# Side-chain replacements in an antibody Fv against a FeoA family protein

The target, a FeoA family protein from Methanoculleus: MQLTDLFPNERARVVAIEGGQCLCQHLALRGLAGGCTLTALSGRFGPVVVRISDETLVLGRGMARKIQVRKV

The starting Fv: VH: QVQLVQSGAEVKKPGASVKVSCKASGYTDTDVIMHWVRQAPGQGLEWMGWINAKYGLINYAQKVQGRVTMTADTSTSTAYMDLRSLRSDDTAVYYCARSENYTPSMVWGQGTTVTVSS VL: DIVMTQTPLSLSVTPGQPASISCKSSQSLTDSDGNAEVYWYLQKPGQPPQLLIYELSNRASGVPDRFSGSGSGTDFTLKISRVEAEDVGIYYCMQAHDASSTFGQGTKVEIK

Structure prediction before any mutation:
């Protein structure tokens, strides 16, 4: 499922990121990489907000569609 | 149902500032994004930015960056847009709009007319 | 910012006839599933905008099925299969692909 499919307070693990090396590196510097666990805070409908550990990350919806996740 | 009620019309001189409020009432969910959109007379919609007050997250449109400040008071469910150094081309209707988290919907305020004239 | 370019800017339609509005983006907006963060709004005279289509092709609640959205890559279309008098207003496409959203210029739809 895509990251954009999560409802608020759902937890998921990142399975894959569909994008160029630059995108993957930018997300990894902010703590978002394959295997990480995140919590959706906002963004089923609207800008995507997630929590990874103690950090909050905001993504455009087009970028978030490139992030495949599995609920945990 | 959520409703957004905005502050009343404003008339300002060039160089002044304006602060528009947008109060949410009715059912309120916790973590929402509030957008600000303006529309000059006879013109199209122009997105100005959004704020998520709970997490302190803000994104401004490039055209207004440096002149706009978006804030919110979560205790009163009120968002604010402050536009500084007003020019005649800032004359517009200013809307707040809120994204819903659980339904594919958007709630719009009634609009606030700001007129900038000498 | 992603630029959204609408055509036509004005459209005069006989009641009961179809209408089609085009929106072109400055970069590709479609994902690998063929979906896109493209939205369509209608602003009726004297009203704030209302959402018609979300996420490329989904109708918002209460929107009649005569409205449909489609597209891929940089080319997106709103179709009205049969224009009614209540459909008068200005139609906007919008992208939410980036965190910084942008609108098209608008298409004014009138009844002949």
């Amino acid at each position: 499922m895509q990251l954009t499919d999560l409802f608020p307070n759902e937890r998921a693990r990142v399975v894959a990121i569909e994008g160029g090396q630059c995108l993957c590196q930018h997300l990894a510097l902010r703590g978002l990489a394959g295997g990480c666990t995140l919590t959706a805070l906002s963004g089923r409908f609207g800008p995507v907000v997630v929590r990874i550990s103690d950090e909050t990350l905001v993504l455009g919806r087009g970028m978030a569609r490139k992030i495949q996740v599995r609920k945990v | 149902q959520v409703q957004l009620v905005q502050s009343g019309a404003e008339v300002k001189k060039p160089g002044a500032s304006v602060k528009v409020s947008c109060k949410a009432s009715g059912y309120t969910d916790t973590d929402v994004i509030m957008h600000w959109v303006r529309q000059a007379p006879g013109q199209g919609l122009e997105w100005m930015g959004w704020i998520n007050a709970k997490y302190g997250l803000i994104n401004y449109a490039q055209k207004v960056q440096g002149r706009v400040t978006m804030t919110a008071d979560t205790s009163t469910s009120t968002a604010y847009m402050d536009l500084r150094s007003l020019r005649s081309d800032d004359t517009a209707v200013y809307y707040c709009a809120r994204s819903e988290n659980y339904t594919p919907s958007m709630v719009w305020g009634q609009g606030t007319t700001v007129t900038v004239s000498s | 910012d992603i630029v959204m370019t609408q055509t036509p800017l004005s459209l005069s339609v006989t009641p009961g006839q179809p209408a089609s509005i085009s929106c072109k983006s400055s970069q590709s907006l479609t994902d690998s599933d063929g979906n896109a963060e493209v939205y369509w709004y209608l602003q009726k005279p004297g009203q704030p905008p209302q959402l018609l289509i979300y996420e490329l092709s989904n109708r918002a609640s209460g929107v009649p099925d005569r409205f449909s959205g489609s597209g891929s890559g940089t080319d997106f279309t709103l179709k009205i299969s049969r224009v009614e008098a209540e459909d008068v207003g200005i139609y906007y496409c919008m992208q939410a692909h980036d965190a910084s959203s942008t609108f098209g210029q608008g298409t004014k739809v009138e009844i002949k």

HC and LC mark the antibody's heavy and light chains, each numbered sequentially. The HC faces a largely nonpolar target surface that includes Phe7, Pro8, Leu41, Phe45, Pro47, Val49 and Val58. The LC brings acidic side chains to target Arg44, Arg61 and Arg65.

All structures and binding outcomes here are computed, not measured. Each candidate is compared with the template, the best design so far.

## HC Tyr55Trp + LC Asp98Asn

Computed binding falls sharply with HC Tyr55Trp + LC Asp98Asn. In the template, HC Tyr55 rests on target Leu41, and LC Asp98 grazes target Gly60. The candidate cannot be placed reliably, so its contacts cannot show whether the larger ring or the lost charge matters.

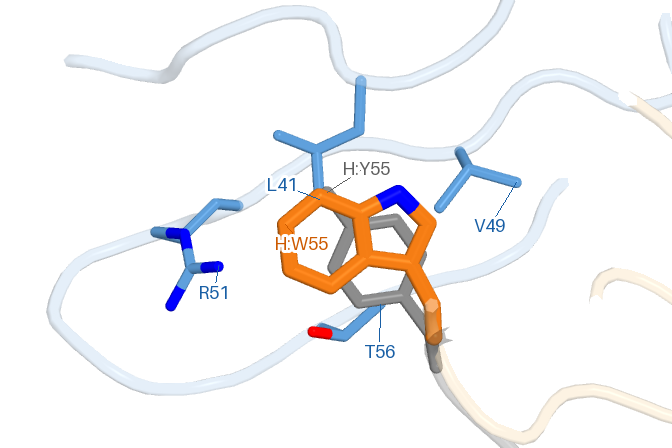
HC Tyr55Trp near target Leu41 and Val49, with the old side chain gray, the new one orange and target residues blue. Here and below, any dashes link polar atoms that lie close in one sampled model; the discussion ignores those that don't recur across predictions.

## LC Glu37Asp + LC Glu55Phe

LC Glu37Asp + LC Glu55Phe is predicted to impair binding severely. Both original glutamates form salt bridges with target Arg61 and Arg65, and LC Glu55 also reaches target Arg44. No dependable pose emerges. Shortening one acid while turning its neighbor into a bulky ring may disturb this charged cluster too much.

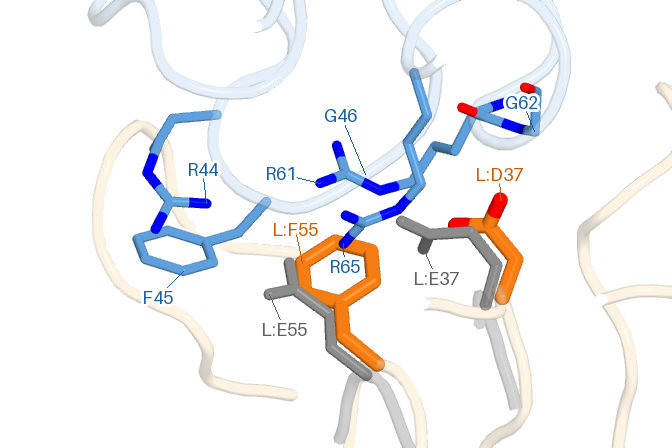
LC Glu37Asp + LC Glu55Phe, laid onto the template's pose beside target Arg44, Arg61 and Arg65.

## HC Glu100Asn + LC Ala99Val

With HC Glu100Asn + LC Ala99Val, computed binding goes up. LC Ala99 only brushes target Gly60, whereas valine packs against target Leu59. HC residue 100 stays peripheral, but neighboring HC Asn101 gains a backbone hydrogen bond with target Arg44. Either effect could contribute, and both replacements enter the template.

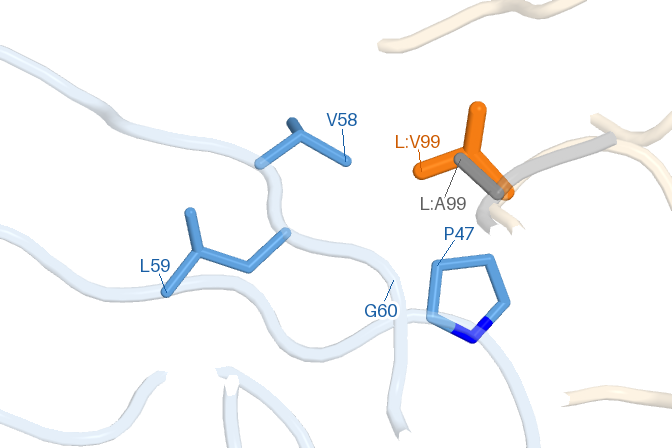
LC Ala99Val beside target Val58, Leu59 and Gly60.

## LC His97Leu

LC His97Leu lowers computed binding. Both residues lie against target Gly62, but the backbone hydrogen bonds move from target Arg61 and Gly62 to Gly62 and Met63. Other contacts appear nearby, so the loss has no obvious explanation. A flat ring may suit this spot better than a branched chain.

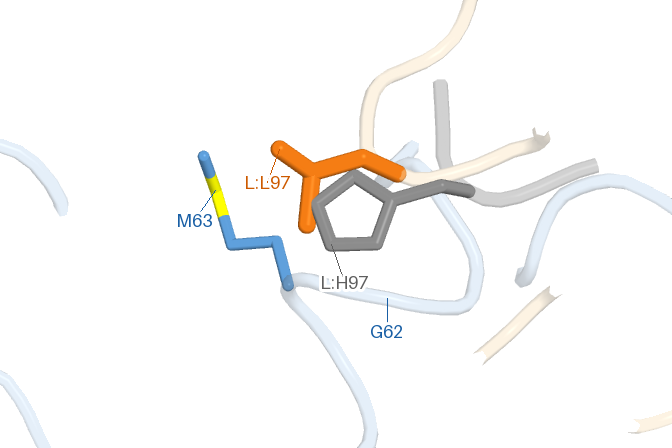
LC His97Leu with target Gly62 and Met63.

## HC Tyr55Ser + HC Tyr102Gln

The pair HC Tyr55Ser + HC Tyr102Gln is predicted to impair binding. HC Tyr55 covers target Leu41, and HC Tyr102 covers target Phe7 and Pro8; their smaller, polar replacements make only glancing contact. The pose shifts, taking HC Trp50 off target Pro47 and Val58. Lost aromatic packing is a plausible cause.

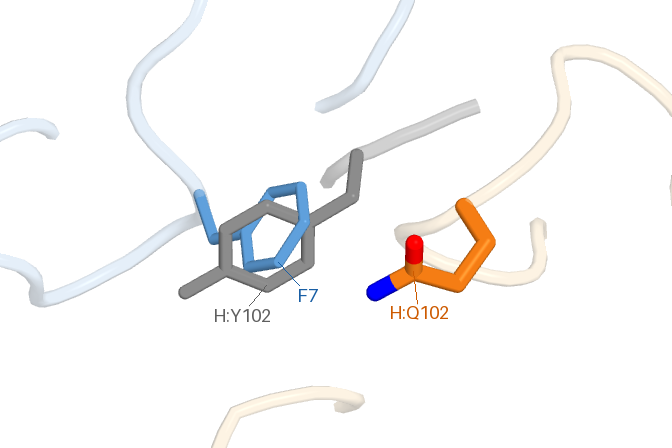
HC Tyr102Gln near target Phe7, with the old binder laid onto the new pose.

## HC Tyr102Ser + LC Ala96Asp

Computed binding goes down with HC Tyr102Ser + LC Ala96Asp. Serine gives up the ring's packing against target Phe7 and Pro8. The aspartate meets target Arg61 more closely than alanine and hydrogen-bonds to the backbone of target Gly46. These gains apparently cannot offset the losses, which include the backbone bond to target Arg44 and the packing against target Leu59.

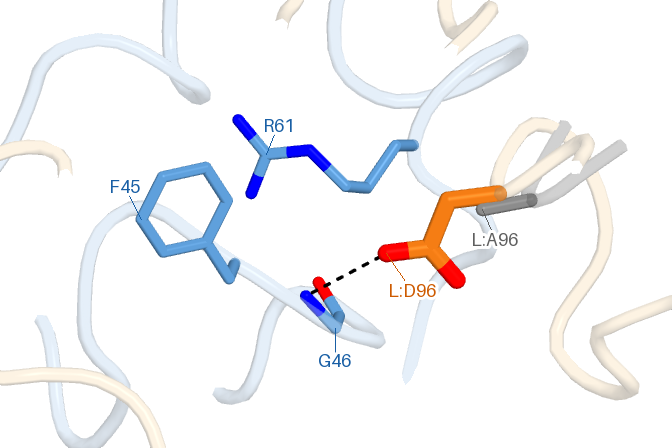
LC Ala96Asp among target Phe45, Gly46 and Arg61.

## HC Leu57Tyr

HC Leu57Tyr reduces computed binding. Leucine sits against target Val49, Thr56 and Val58. Tyrosine adds a hydrogen bond to the threonine but leaves target Val49, and HC Asn101 loses its backbone bond to target Arg44. A compact aliphatic side chain seems to fit this strand surface better.

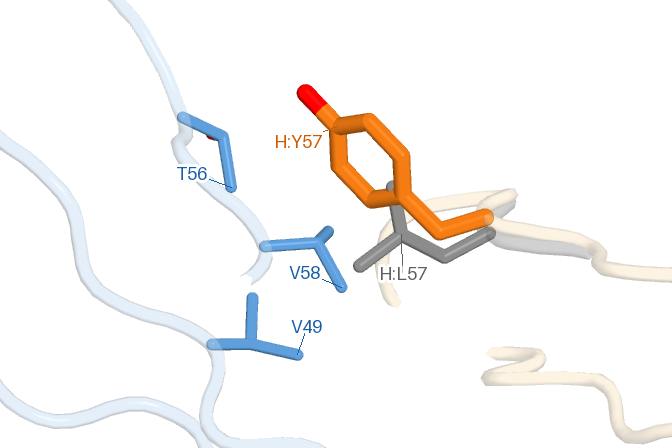
HC Leu57Tyr against target Val49, Thr56 and Val58.

## LC Glu37Gln

A large drop in computed binding follows LC Glu37Gln. Glutamine is about the size of glutamate but cannot form its salt bridges with target Arg61 and Arg65. The candidate has no trustworthy pose, yet so conservative a change in shape points to the charge as the important feature.

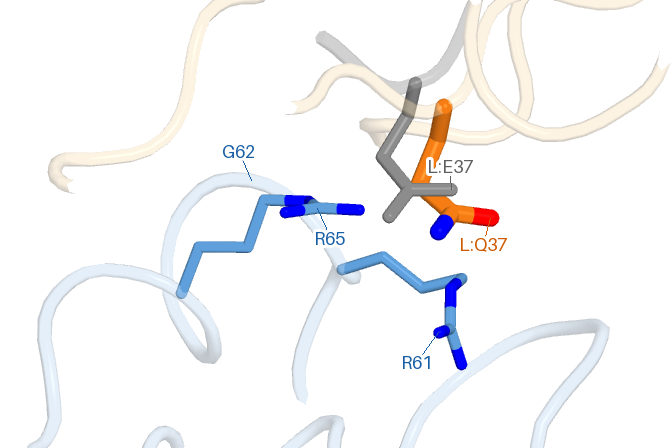
LC Glu37Gln, laid onto the template's pose near target Arg61 and Arg65.

## LC Glu37Arg

LC Glu37Arg is predicted to impair binding greatly. Again the complex cannot be modelled with confidence. A positive side chain replaces the acid paired with target Arg61 and Arg65, so repulsion probably takes the place of attraction.

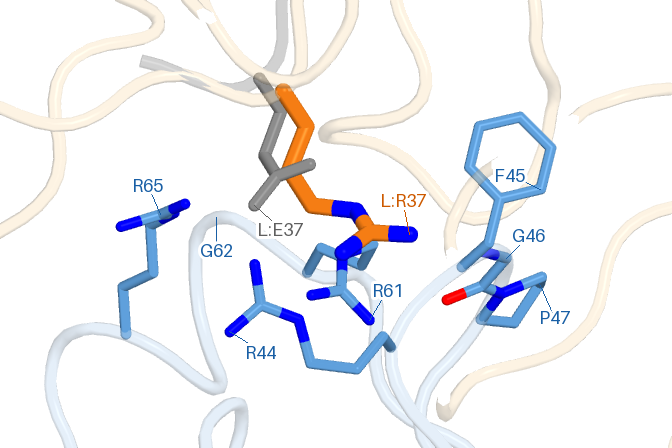
LC Glu37Arg, laid onto the template's pose near target Arg44, Arg61 and Arg65.

## HC Asn52Phe + HC Asn101Leu

HC Asn52Phe + HC Asn101Leu is predicted to improve binding. HC Asn52 has no lasting contact, while phenylalanine reaches target Leu41, Ser42 and Val49. HC Leu101 loses a hydrogen bond to target Gly43 but keeps the packing on target Pro8 and Gly43 and the backbone bond to target Arg44. Burying more nonpolar surface is a likely benefit, although the replacements are not tested separately. Both join the template.

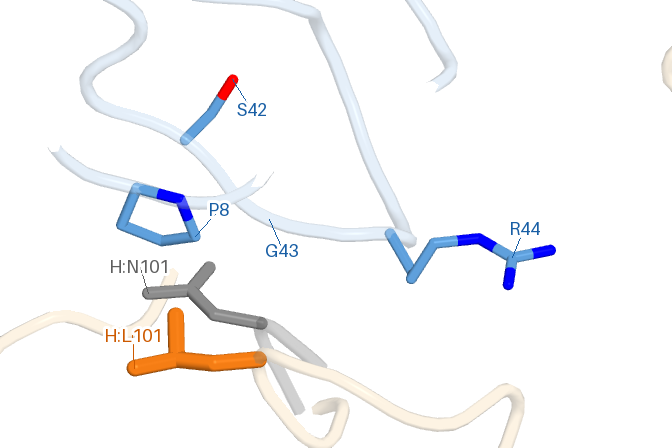
HC Asn101Leu beside target Pro8, Gly43 and Arg44.

## LC Asp31Lys + LC Glu55Ile

Computed binding holds about level with LC Asp31Lys + LC Glu55Ile, and the template stays. Lysine loses the aspartate's links to target Gln2 and Arg65, but LC Asp33 takes them up. Isoleucine trades the glutamate's salt bridges for contact with target Phe45. These exchanges may compensate for the missing acids.

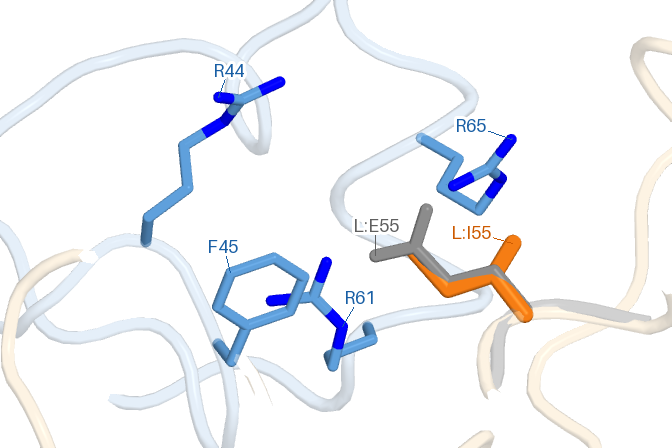
LC Glu55Ile with target Arg44, Phe45, Arg61 and Arg65.

## HC Pro104Gly + LC Val99Trp

HC Pro104Gly + LC Val99Trp sends computed binding steeply down. Proline presses on target Phe45, which glycine hardly reaches, and tryptophan meets target Val58 in place of valine's partner, target Leu59. A more flexible HC loop or an oversized LC side chain could be responsible.

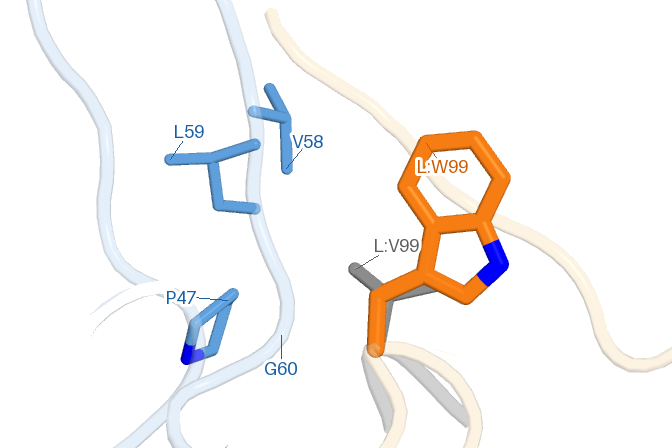
LC Val99Trp near target Pro47, Val58 and Leu59.

## LC Ser101Leu

Computed binding rises with LC Ser101Leu, which is carried into the template. Serine makes no persistent contact, whereas leucine reaches target Phe45. LC Met94 and LC Ala96 also close on that ring, although HC Ser99 leaves it and HC packing against target Pro8 is lost. The gain probably comes from a more complete hydrophobic pocket around the phenylalanine.

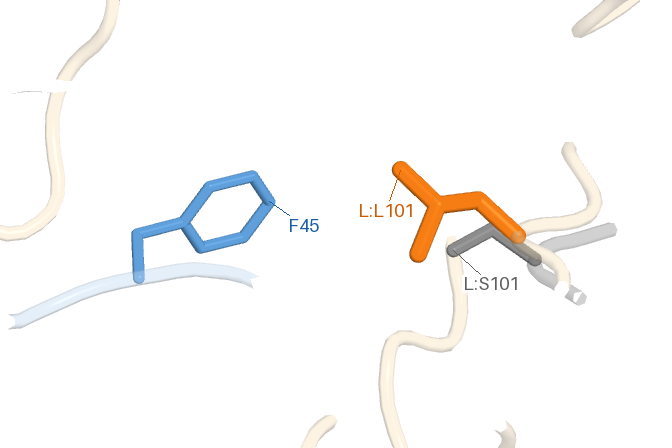
LC Ser101Leu beside target Phe45.

## HC Tyr102Phe

HC Tyr102Phe leaves computed binding essentially unchanged and is not kept. Either ring lies against target Phe7, suggesting that the hydroxyl adds little.

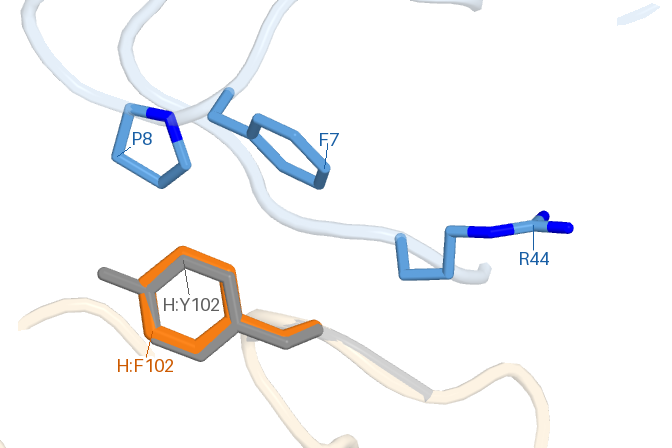
HC Tyr102Phe with target Phe7, Pro8 and Arg44.

## LC Glu37Asp + LC Ala96Gly

Little change in binding is predicted for LC Glu37Asp + LC Ala96Gly, so the template stands. Aspartate preserves the salt bridges to target Arg61 and Arg65. Glycine loses alanine's contact with target Phe45, while HC His35 gains one. The shorter acid appears adequate here, so its earlier result may reflect the accompanying LC Glu55Phe or the different template.

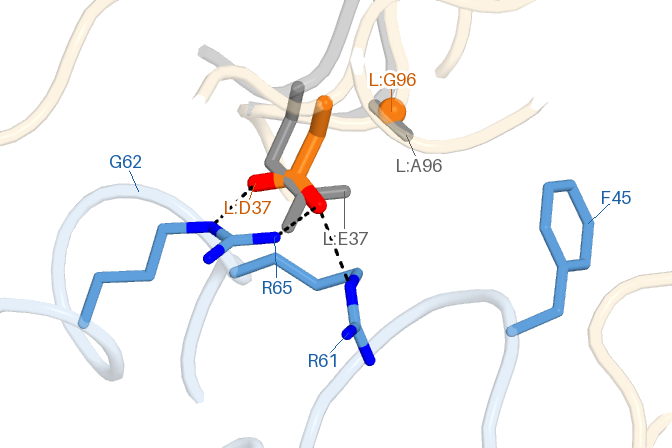
LC Glu37Asp + LC Ala96Gly near target Phe45, Arg61 and Arg65.

## LC Glu37Asn + LC Tyr39Asn

With LC Glu37Asn + LC Tyr39Asn, computed binding goes far down. LC Asn37 hydrogen-bonds to target Arg65 but forms no salt bridges, and LC Glu55 loses its bridge to that arginine. LC Asn39 only skims target Phe45, where tyrosine packs closely. Lost charge and a more open pocket may both contribute.

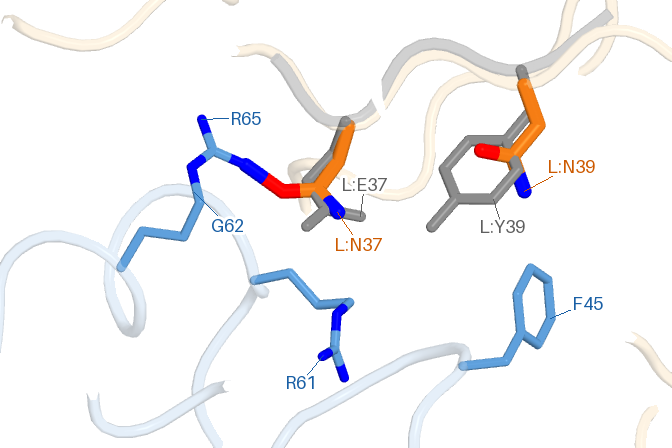
LC Glu37Asn + LC Tyr39Asn near target Phe45, Arg61 and Arg65.

## HC Leu101Trp + LC Asp33Leu

HC Leu101Trp + LC Asp33Leu makes little difference to computed binding and is not adopted. Tryptophan adds contact with target Pro8 and retains the bond to target Arg44, which uses only backbone atoms and may explain the tolerance. LC residue 33 just grazes target Gln2 in either form.

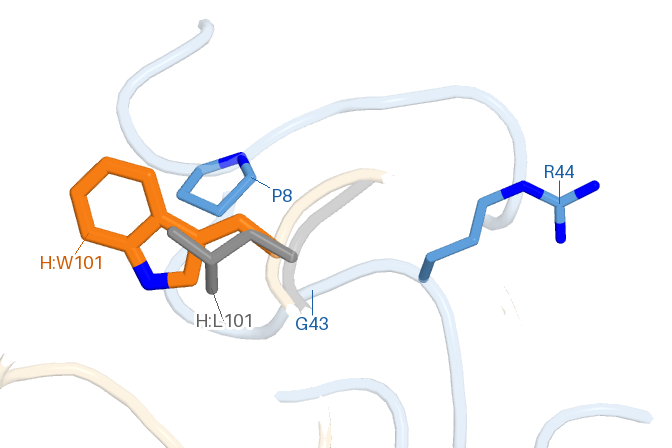
HC Leu101Trp beside target Pro8, Gly43 and Arg44.

## LC Asp33Ser + LC His97Tyr

For LC Asp33Ser + LC His97Tyr, predicted binding is about the same, and the template remains. Serine gives up only a faint contact with target Gln2. Tyrosine keeps histidine's packing on target Gly62 and its backbone bonds to target Arg61 and Gly62, consistent with a preference for a flat ring.

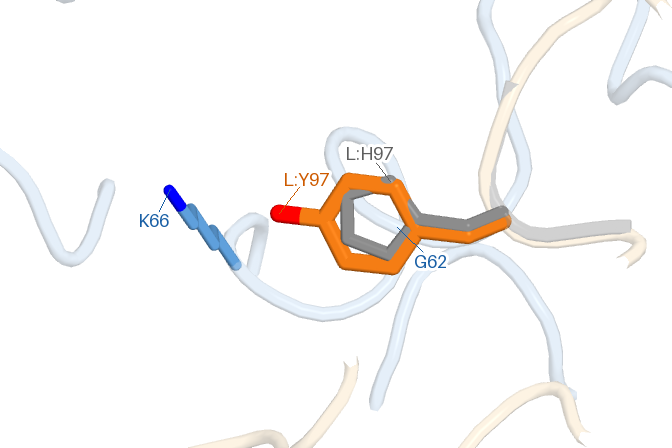
LC His97Tyr with target Gly62 and Lys66.

## The final design

The best design carries HC Asn52Phe + HC Glu100Asn + HC Asn101Leu + LC Ala99Val + LC Ser101Leu. Its computed binding is far better than that of the starting Fv, and its interface is modelled with confidence.

Its sequence: VH: QVQLVQSGAEVKKPGASVKVSCKASGYTDTDVIMHWVRQAPGQGLEWMGWIFAKYGLINYAQKVQGRVTMTADTSTSTAYMDLRSLRSDDTAVYYCARSNLYTPSMVWGQGTTVTVSS VL: DIVMTQTPLSLSVTPGQPASISCKSSQSLTDSDGNAEVYWYLQKPGQPPQLLIYELSNRASGVPDRFSGSGSGTDFTLKISRVEAEDVGIYYCMQAHDVSLTFGQGTKVEIK

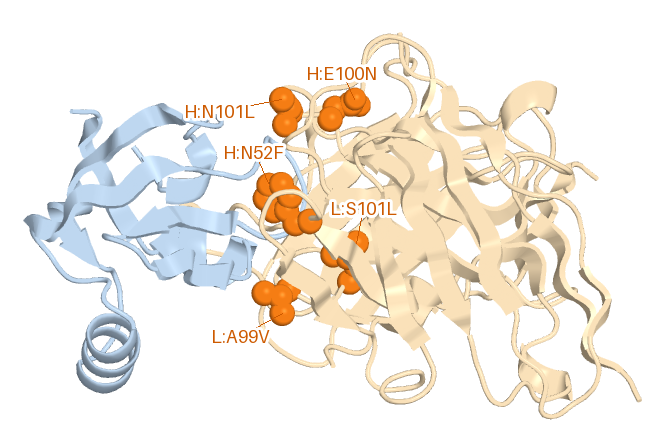
The whole final complex, with the target pale blue, the binder pale orange and side chains that differ from the start as orange spheres.

## What this target wants from a binder

The predictions favor an acid at LC 37, facing target Arg61 and Arg65. Glutamate serves, and aspartate can in some settings. The acids at LC 31 and LC 55 appear more negotiable when other contacts compensate.

They also favor a hydrophobic enclosure for target Phe45, built from LC Leu101, Tyr39, Met94 and Ala96 together with HC Met106. Across target Leu41, Pro47, Val49 and Val58, the preferred design uses aromatics at HC 50, 52 and 55 and leucine at HC 57, while LC Val99 meets target Leu59. Support for HC Phe52 and LC Val99 comes from paired replacements. Rings suit HC 102, against target Phe7, and LC 97, against target Gly62. HC 101 bonds to target Arg44 through its backbone and accepts varied side chains.

The predictions argue against a neutral or positive residue at LC 37, leucine at LC 97 and tyrosine at HC 57. They also disfavor the pairs that swap interface tyrosines for small polar residues, and glycine at HC 104 combined with tryptophan at LC 99. In these models, a new hydrogen bond is no assurance of better binding when it comes at the cost of packing or a salt bridge.